# Side-chain recognition between a minibinder and a Salmonella fimbrial protein

Target, a fimbrial protein from Salmonella enterica: MKTIAMLLACSIPLAHAGTAGDFKIPITVTEDPCLLTTPTVTNSDIKVSELKTGHKGEVELSFSGCTAGETVDIQATATSDNSSAIDVFLAKDTVDQGTSINNTVTLAGLNIEASGTTTSKLYYNIKAVDKTKPSALVGKSNVNIALTYTYQ

Starting minibinder, 93 residues: SREAIEAALKLYSPEDREEVLRLLDEMDRSDDPEVQIRDAEELVEIMRKYPIPRSSTVPALAQTVANARAANEPANLALFKILIIIHGAQLQQ

A model of the two together, with the target as the first chain:
């Protein structure tokens, strides 16, 4: 953090006739972060047979603290802690959800409301890697979704 | 893939490219969460040398590493690789 790089170089002039002096007010201006409000999610019990065809789901993402009136792109990235056996694919809509082979997606052009908020849906499809044995699939694992923003 | 990572590092200095690749390899080989977290922290410091205006890509990765350290959890190598690729694409726009 560069809090105050150019510090108080208060060059108070020695008294001049009619001069009272000067002072500086240091300020630091930062861009408003666009922060995810943690979504409410439930644990999913998924059968091996469902993983082989794909377990589809969706989550509504809500962001706040964003700069009102701006437009933001949200990049989503999915990972699995069992990535040798389980893929997680993302899509921005249901049309591509079943066929996507991408673990990233951009939710582009989200308009930020006057309140500093924006929302979007993220669609996912959790699938077993082809020819994976049930012993590699069964058990608990996590799907991690990382979200980044970029103001346009 | 290794090729995708190398392409993403095209605008990094040669020294930084070499160090990123070394750290990713060490993270992949290690079973020790502390080694993985330290390497992830160093990777984030390198990426900060290449900021993207108006983007949370690097800060978000930094926060993920901080969360892993606080929870004493392994670093998420797959996430690092993907975000390095995304970051490289943003740099090269």
């Amino acid at each position: 953090m560069k809090t105050i790089a150019m510090l108080l170089a208060c060059s108070i002039p020695l008294a001049h006739a009619g001069t009272a002096g000067d002072f500086k007010i240091p300020i630091t201006v930062t861009e408003d972060p666009c922060l995810l409000t943690t979504p409410t999610v439930t644990n999913s019990d998924i059968k091996v047979s469902e993983l082989k065809t794909g377990h589809k789901g969706e989550v509504e993402l809500s962001f706040s603290g964003c700069t009102a009136g701006e437009t933001v792109d949200i990049q989503a990235t999915a990972t699995s802690d069992n990535s040798s056996a389980i893929d997680v694919f993302l899509a921005k809509d249901t049309v591509d959800q079943g066929t996507s082979i991408n673990n990233t997606v951009t939710l582009a052009g989200l308009n930020i409301e006057a309140s500093g908020t924006t929302t979007s849906k993220l669609y996912y499809n959790i699938k077993a890697v082809d020819k994976t044995k049930p012993s590699a699939l069964v058990g608990k694992s996590n799907v991690n979704i990382a979200l980044t923003y970029t103001y346009q | 893939s290794r090729e995708a990572i190398e392409a993403a590092l095209k605008l990094y200095s040669p020294e930084d490219r070499e160090e990123v690749l070394r750290l990713l390899d060490e993270m992949d080989r290690s079973d020790d969460p502390e080694v993985q977290i330290r390497d992830a922290e160093e990777l984030v410091e390198i990426m900060r040398k290449y900021p993207i205006p108006r983007s949370s890509t690097v800060p978000a990765l930094a926060q993920t590493v901080a969360n892993a350290r606080a929870a004493n959890e392994p670093a998420n190598l797959a996430l690092f690789k993907i975000l390095i690729i995304i970051h490289g694409a943003q740099l090269q726009q």

The site consists mainly of target strands, which the binder meets in two places. A binder loop and the start of helix 4 lie along target Tyr149 to Gln152, near target Glu31 and Glu70. Binder helix 5 rests across target Gln75, Thr77, Thr79 and Ala146.

All structures and all effects on binding described here are computed, not measured. Each mutant is made from the working design, the best so far, and compared with it.

## 1. p.Arg54Met + p.Ala60Lys

Binder Arg54, in the loop, forms salt bridges with target Glu31 and Glu70, packs against Glu31 and Tyr151, and hydrogen-bonds to the Tyr151 and Gln152 backbone. Binder Ala60, in helix 4, grazes target Leu147 and Thr148.

This mutant is predicted to bind more weakly than the working design, which remains the starting sequence. It has no reliable placement on the target. Methionine cannot form salt bridges, a plausible cause, though the lysine may contribute.

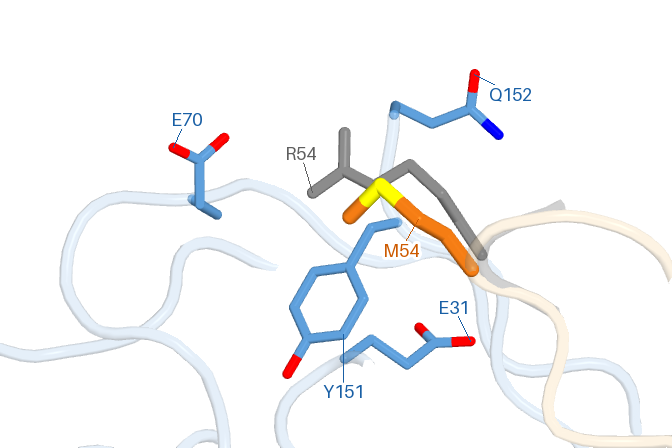
p.Arg54Met beside target Glu31, Glu70 and Tyr151, with the old side chain gray, the new one orange and target residues blue. The close-ups each come from a single predicted structure, whose polar contacts are dashed; the discussion ignores those that don't recur across predictions.

## 2. p.Arg54Asp + p.Ser56Arg + p.Ile82Ser

Besides Arg54, this changes binder Ser56, which begins helix 4 and both packs against target Tyr149 and hydrogen-bonds to its backbone. Binder Ile82, in helix 5, rests on target Thr77.

The predicted outcome is a loss of binding, with no dependable pose. Aspartate may be repelled by the target glutamates.

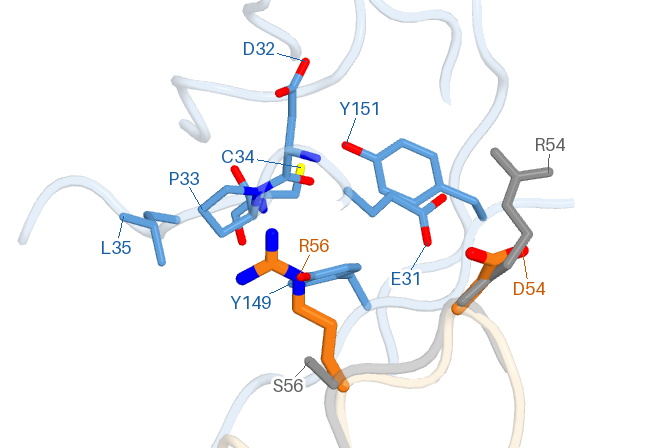
p.Arg54Asp and p.Ser56Arg, overlaid on the earlier pose, near target Glu31, Tyr149 and Tyr151.

## 3. p.Arg54Ala + p.Asn76Thr + p.Ala78Gly

The salt-bridging arginine is shortened. In binder helix 5, Asn76 hydrogen-bonds to target Thr79, which binder Ala78 only brushes.

The mutant is expected to hold the target less firmly, and its position is uncertain. Alanine cannot reach the glutamates, and glycine may loosen the helix.

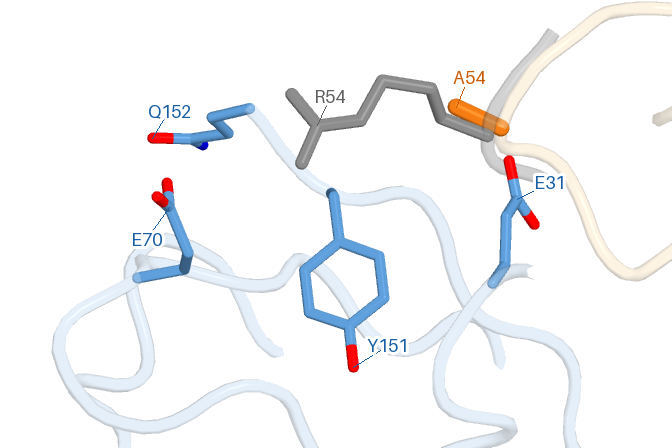
p.Arg54Ala with target Glu31, Glu70 and Tyr151.

## 4. p.Arg54Lys + p.Ser56Ala

Binder position 54 keeps its positive charge, while Ser56, against target Tyr149, loses its hydroxyl.

The modelled grip is worse, and no clear arrangement emerges. Lysine may bridge the glutamates less well than arginine's broad guanidinium group, but the missing hydroxyl could also matter.

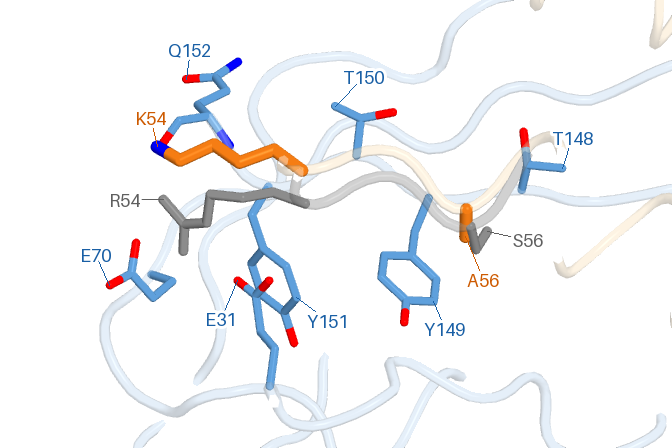
p.Arg54Lys and p.Ser56Ala, overlaid on the earlier pose, near target Glu31, Glu70 and Tyr149.

## 5. p.Arg54Tyr + p.Leu79Thr

Binder Arg54 becomes aromatic. Binder Leu79, in helix 5, packs against target Thr77 and Ala146.

Predicted binding goes down, leaving the contacts unresolved. Tyrosine lacks the positive charge, and threonine offers less nonpolar surface than leucine; either could be responsible.

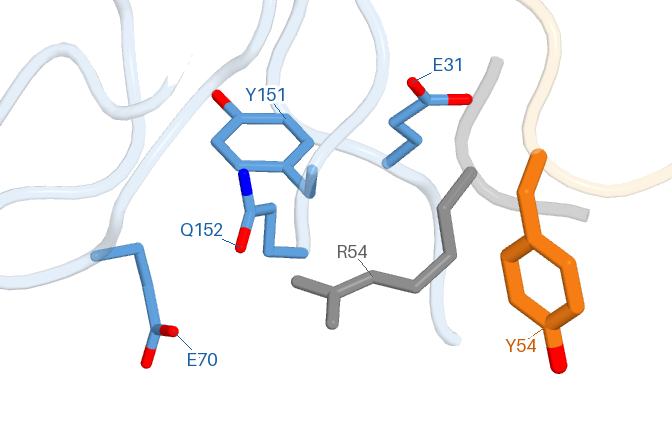
p.Arg54Tyr with target Glu31, Glu70 and Tyr151.

## 6. p.Arg54Gly + p.Ser55Gly

Adjacent binder loop side chains are removed: Arg54, and Ser55, which packs against and hydrogen-bonds to target Thr150.

Assessed for binding, the mutant is computed to be weaker and cannot be placed with assurance. Paired glycines give up side-chain contacts and probably make the loop more mobile.

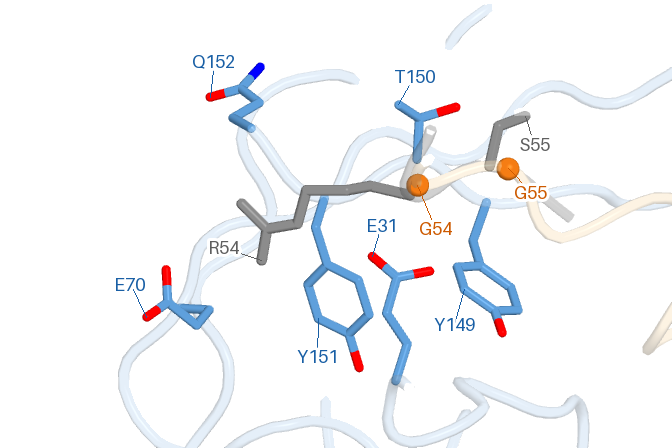
p.Arg54Gly and p.Ser55Gly near target Glu31, Glu70 and Thr150.

## 7. p.Arg54Thr + p.Ala60Glu + p.Ile82Leu

Binder Arg54 is replaced along with Ala60, at the fringe of target Thr148, and Ile82, on target Thr77.

This mutant is predicted to bind more weakly, with no trustworthy pose. Loss of the salt bridges is again a candidate cause, so little can be concluded about the other substitutions.

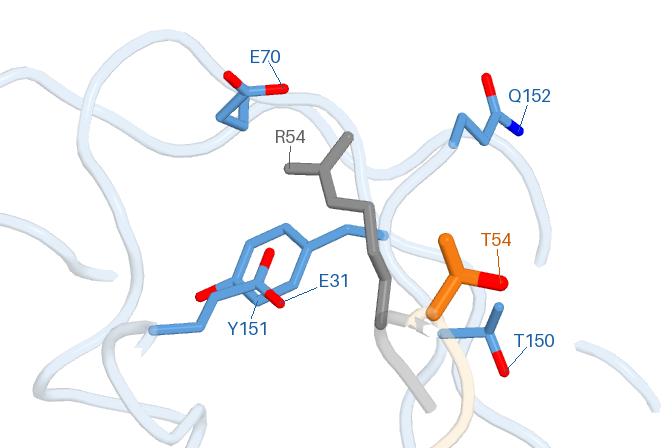
p.Arg54Thr, overlaid on the earlier pose, near target Glu31, Glu70 and Tyr151.

## 8. p.Ser55Asp + p.Leu79Phe + p.Ile86Met

Binder Ser55 contacts target Thr150, and binder Leu79 covers target Thr77 and Ala146. Binder Ile86, further along helix 5, leans on target Gln75.

The computed outcome is a loss of binding and an undefined interface, so keeping Arg54 is not sufficient. Aspartate adds charge and phenylalanine adds bulk where the fit may be close.

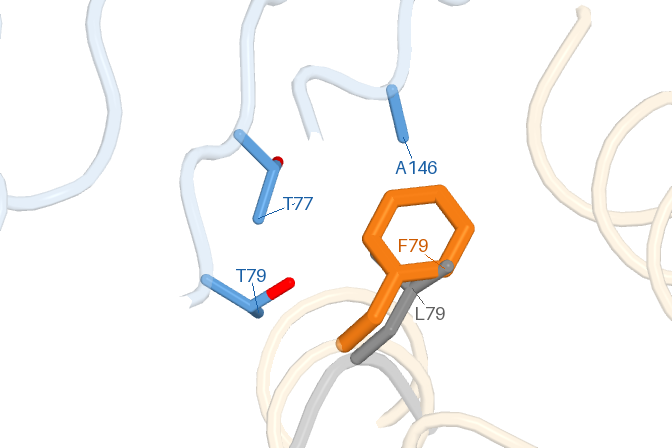
p.Leu79Phe, overlaid on the earlier pose, near target Thr77, Thr79 and Ala146.

## 9. p.Arg54Tyr + p.Thr57Pro + p.Leu79Thr

The substitutions of mutant 5 are joined by one at binder Thr57, in helix 4, which lightly touches target Thr148.

The mutant is expected to hold the target less firmly, and its placement is doubtful. Proline apparently does not compensate for replacing the arginine and leucine.

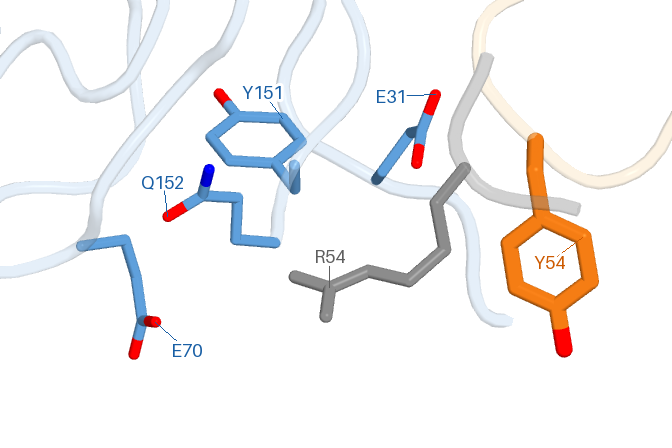
p.Arg54Tyr beside target Glu31, Glu70, Tyr151 and Gln152.

## 10. p.Arg54Glu + p.Ser56Arg + p.Leu79Ile

The charge facing the target glutamates is reversed. Binder Ser56, on target Tyr149, is enlarged, and binder Leu79, on target Thr77 and Ala146, becomes its isomer.

The predicted grip is worse, without a credible pose. Repulsion at position 54 and crowding at 56 are both plausible.

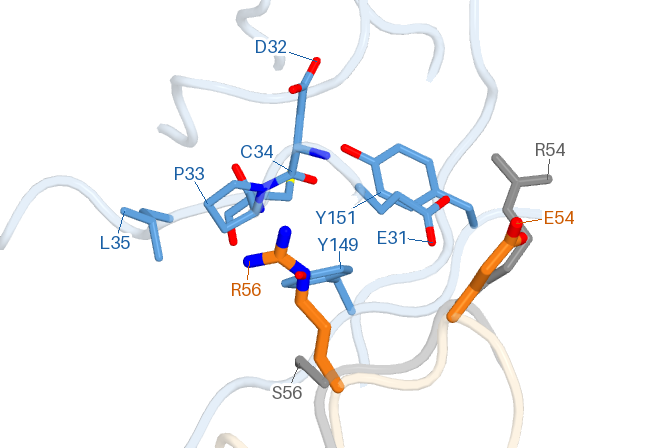
p.Arg54Glu and p.Ser56Arg, overlaid on the earlier pose, near target Glu31, Tyr149 and Tyr151.

## 11. p.Leu43Met + p.Ile82Gln

Binder Leu43, in helix 3, has no lasting target contact. Binder Ile82 packs against target Thr77.

Predicted binding goes up greatly, and this mutant becomes the working design. Gln82 still packs on target Thr77, now hydrogen-bonds to it and to the target Ala78 backbone, and reaches target Asn103. Binder Leu83 and Ile86 also settle onto Thr77, and binder Ser55 bonds to the target Tyr149 backbone, while binder Asn76 loses its bond to target Thr79.

Glutamine probably suits this polar patch because its amide adds hydrogen bonding without sacrificing packing. Met43 stays off the interface, though an indirect contribution is possible.

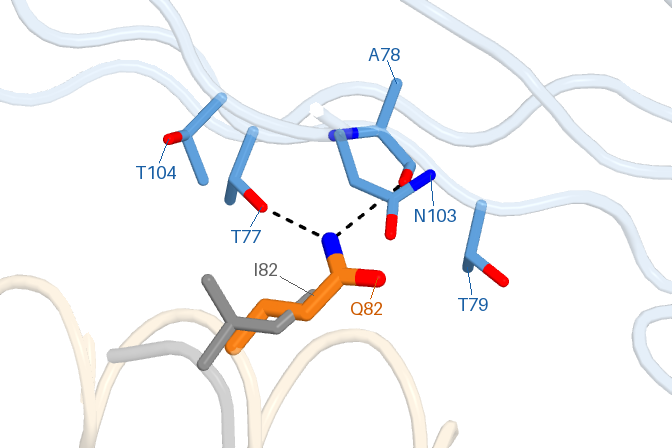
p.Ile82Gln with target Thr77, Ala78 and Asn103.

## 12. p.Ser55Asp + p.Ser56Val + p.Ile86Pro

The binder serines hydrogen-bond along target Tyr149 and Thr150. Binder Ile86 now packs against target Gln75, Thr77 and Thr104.

This mutant is computed to bind far more weakly than the working design, and is set aside. No convincing complex is found. The larger side chains may disturb the close approach to the strand, and proline may distort helix 5.

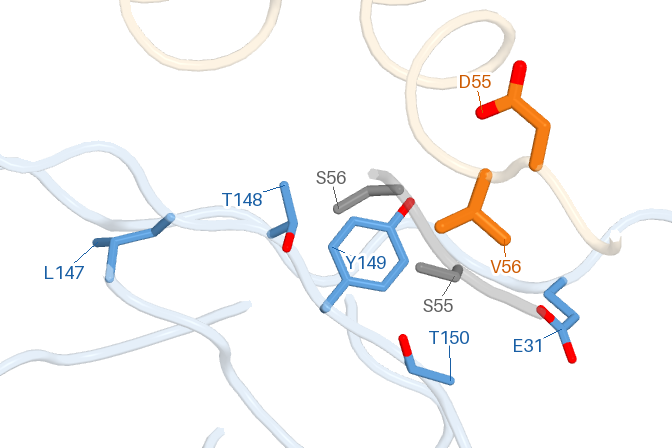
p.Ser55Asp and p.Ser56Val near target Thr148, Tyr149 and Thr150.

## 13. p.Ala40Met + p.Ala78Asn + p.Ala89Glu

Binder Ala78 skims target Thr79. Binder Ala40, in helix 3, and Ala89, in helix 5, make no steady target contact.

The predicted outcome is a gain in binding, and all three substitutions are carried forward. Asn78 hydrogen-bonds to target Ser83, and binder Gln82 gains a hydrogen bond to target Asn103. Binder Ile86 leaves target Gln75, and binder Gln90 loses a bond to target Thr150. Asparagine's polar reach is the likeliest explanation, since Met40 and Glu89 stay clear of the target, but it is not tested alone.

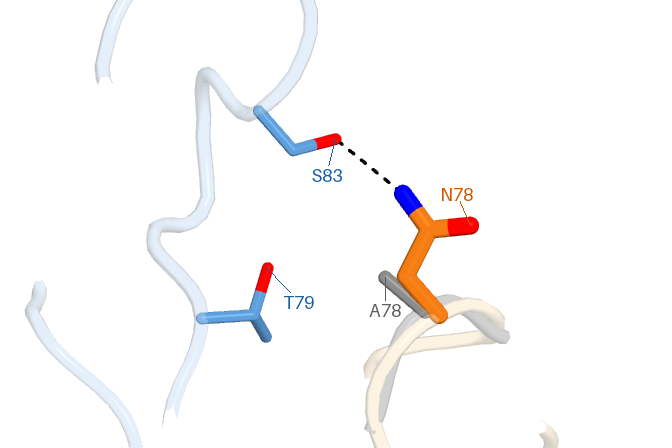
p.Ala78Asn with target Thr79 and Ser83.

## 14. p.Gln82Ser + p.His87Gln

Binder Gln82 hydrogen-bonds to target Thr77, Asn103 and the Ala78 backbone. Binder His87, also in helix 5, has no persistent target contact.

The mutant is expected to hold the target less firmly and is not kept. Ser82 still touches Thr77 and bonds to Asn103, but loses the other hydrogen bonds and the packing on Asn103. Gln87 remains uninvolved, while the Ile86 and Gln90 contacts lost in mutant 13 return. Serine is probably too short to span the patch.

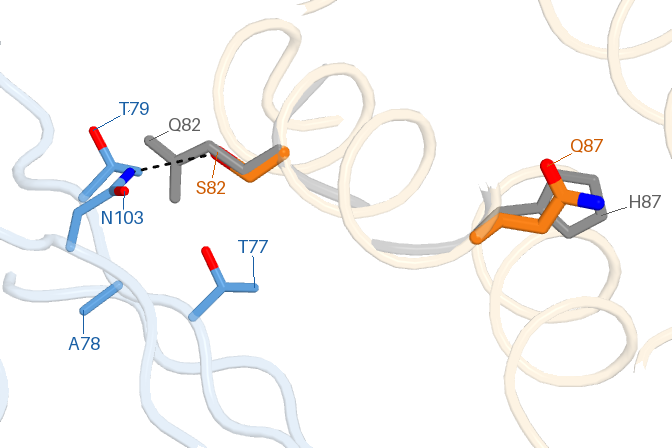
p.Gln82Ser and p.His87Gln, shown with target Thr77, Ala78 and Asn103.

## 15. p.Ser56Ala + p.Asn76Asp + p.Leu79Val

Binder Ser56 lies against target Tyr149, and binder Asn76 now only skirts target Thr79 to Asp81 and Asn144. Binder Leu79 covers target Thr77, Ala78, Thr79 and Ala146.

The modelled grip is worse, so the working design stands. Ala56 keeps its packing and backbone pairing but loses the hydroxyl's bond. Asp76 hydrogen-bonds to target Thr79 and Asn144, yet sits near the like-charged target Asp81. Val79 touches only target Thr79 and Asn144. Repulsion and reduced coverage may outweigh the new bonds, including those from binder Thr57 to target Thr148.

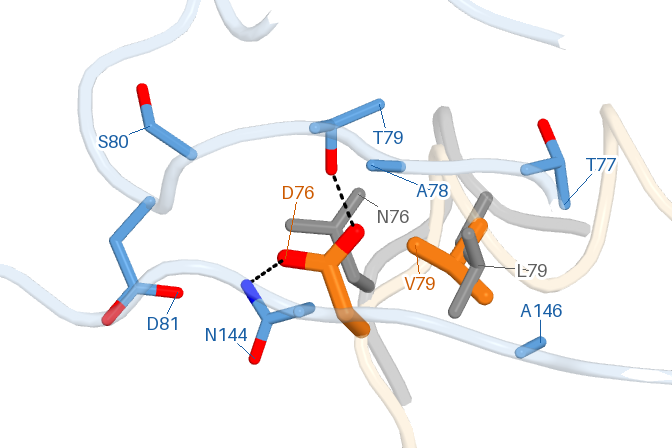
p.Leu79Val and p.Asn76Asp near target Thr77, Thr79, Asp81 and Asn144.

## 16. p.Ser55Tyr + p.Asn76Thr + p.Asn78Ser

Binder Ser55 bonds to target Thr150, binder Asn78 bonds to target Ser83, and binder Asn76 is peripheral.

Predicted binding goes down sharply, and the mutant, which has no secure pose, is dropped. Tyrosine may not fit the serine's place, and Ser78 may fall short of its target partner.

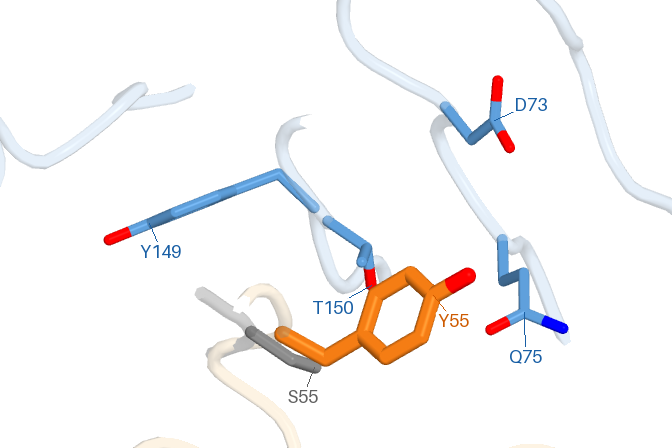
p.Ser55Tyr, overlaid on the earlier pose, near target Gln75, Tyr149 and Thr150.

## 17. p.Lys10Arg + p.Glu73Leu + p.Gln93Pro

Binder Lys10 is in helix 1, Glu73 in helix 5 and Gln93 at the C-terminus. None touches the target steadily.

This mutant is computed to bind more strongly and becomes the working design. The new side chains also stay off the target. However, binder Asn72 now hydrogen-bonds to target Asp81 and Asn144, and binder Ala75 packs on Asn144, while binder Leu83 leaves target Ala146. The start of helix 5 may seat differently, but the contacts do not show which substitution is responsible.

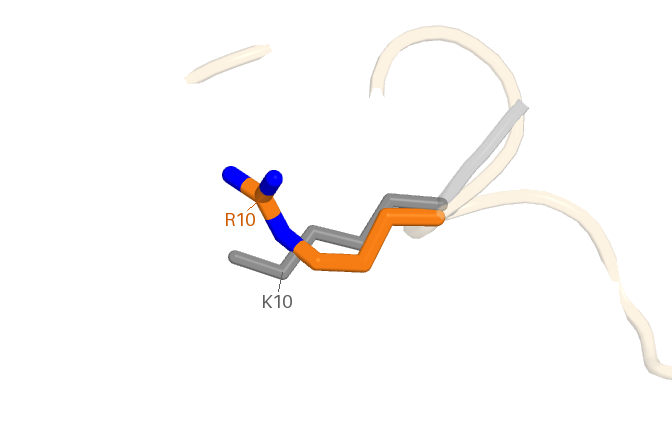
p.Lys10Arg, with no target residue close enough to be drawn.

## What the target asks of a binder

Mutant 17 is the best overall, with a confidently modelled interface and far stronger predicted binding than the start. It combines the substitutions of mutants 11, 13 and 17.

Final sequence: SREAIEAALRLYSPEDREEVLRLLDEMDRSDDPEVQIRDMEEMVEIMRKYPIPRSSTVPALAQTVANARAANLPANLNLFKQLIIIHGEQLQP

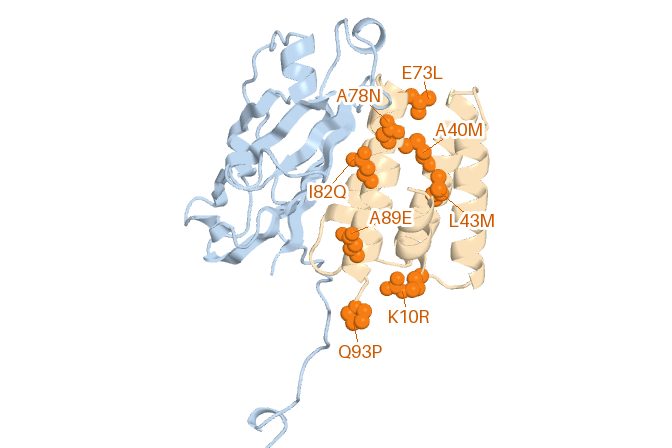
The final complex, with the target pale blue, the binder pale orange and side chains differing from the start as orange spheres.

No substitution is tested alone, so preferences at individual positions are inferences. In the binder loop and helix 4, the predictions favor Arg54 facing target Glu31 and Glu70, followed by small hydroxyl-bearing Ser55 and Ser56 along target Tyr149 and Thr150.

Along binder helix 5, they favor nonpolar Leu79, Leu83 and Ile86 over target Thr77, bordered by amides. Gln82 reaches target Thr77, Ala78 and Asn103, and binder Asn78 reaches target Ser83. Binder Asn72, just before the helix, meets target Asp81 and Asn144.

The predictions argue against replacing binder Arg54, putting bulk or charge at 55 and 56, shortening 79 or 82, inserting proline at 86, or placing an acid beside target Asp81.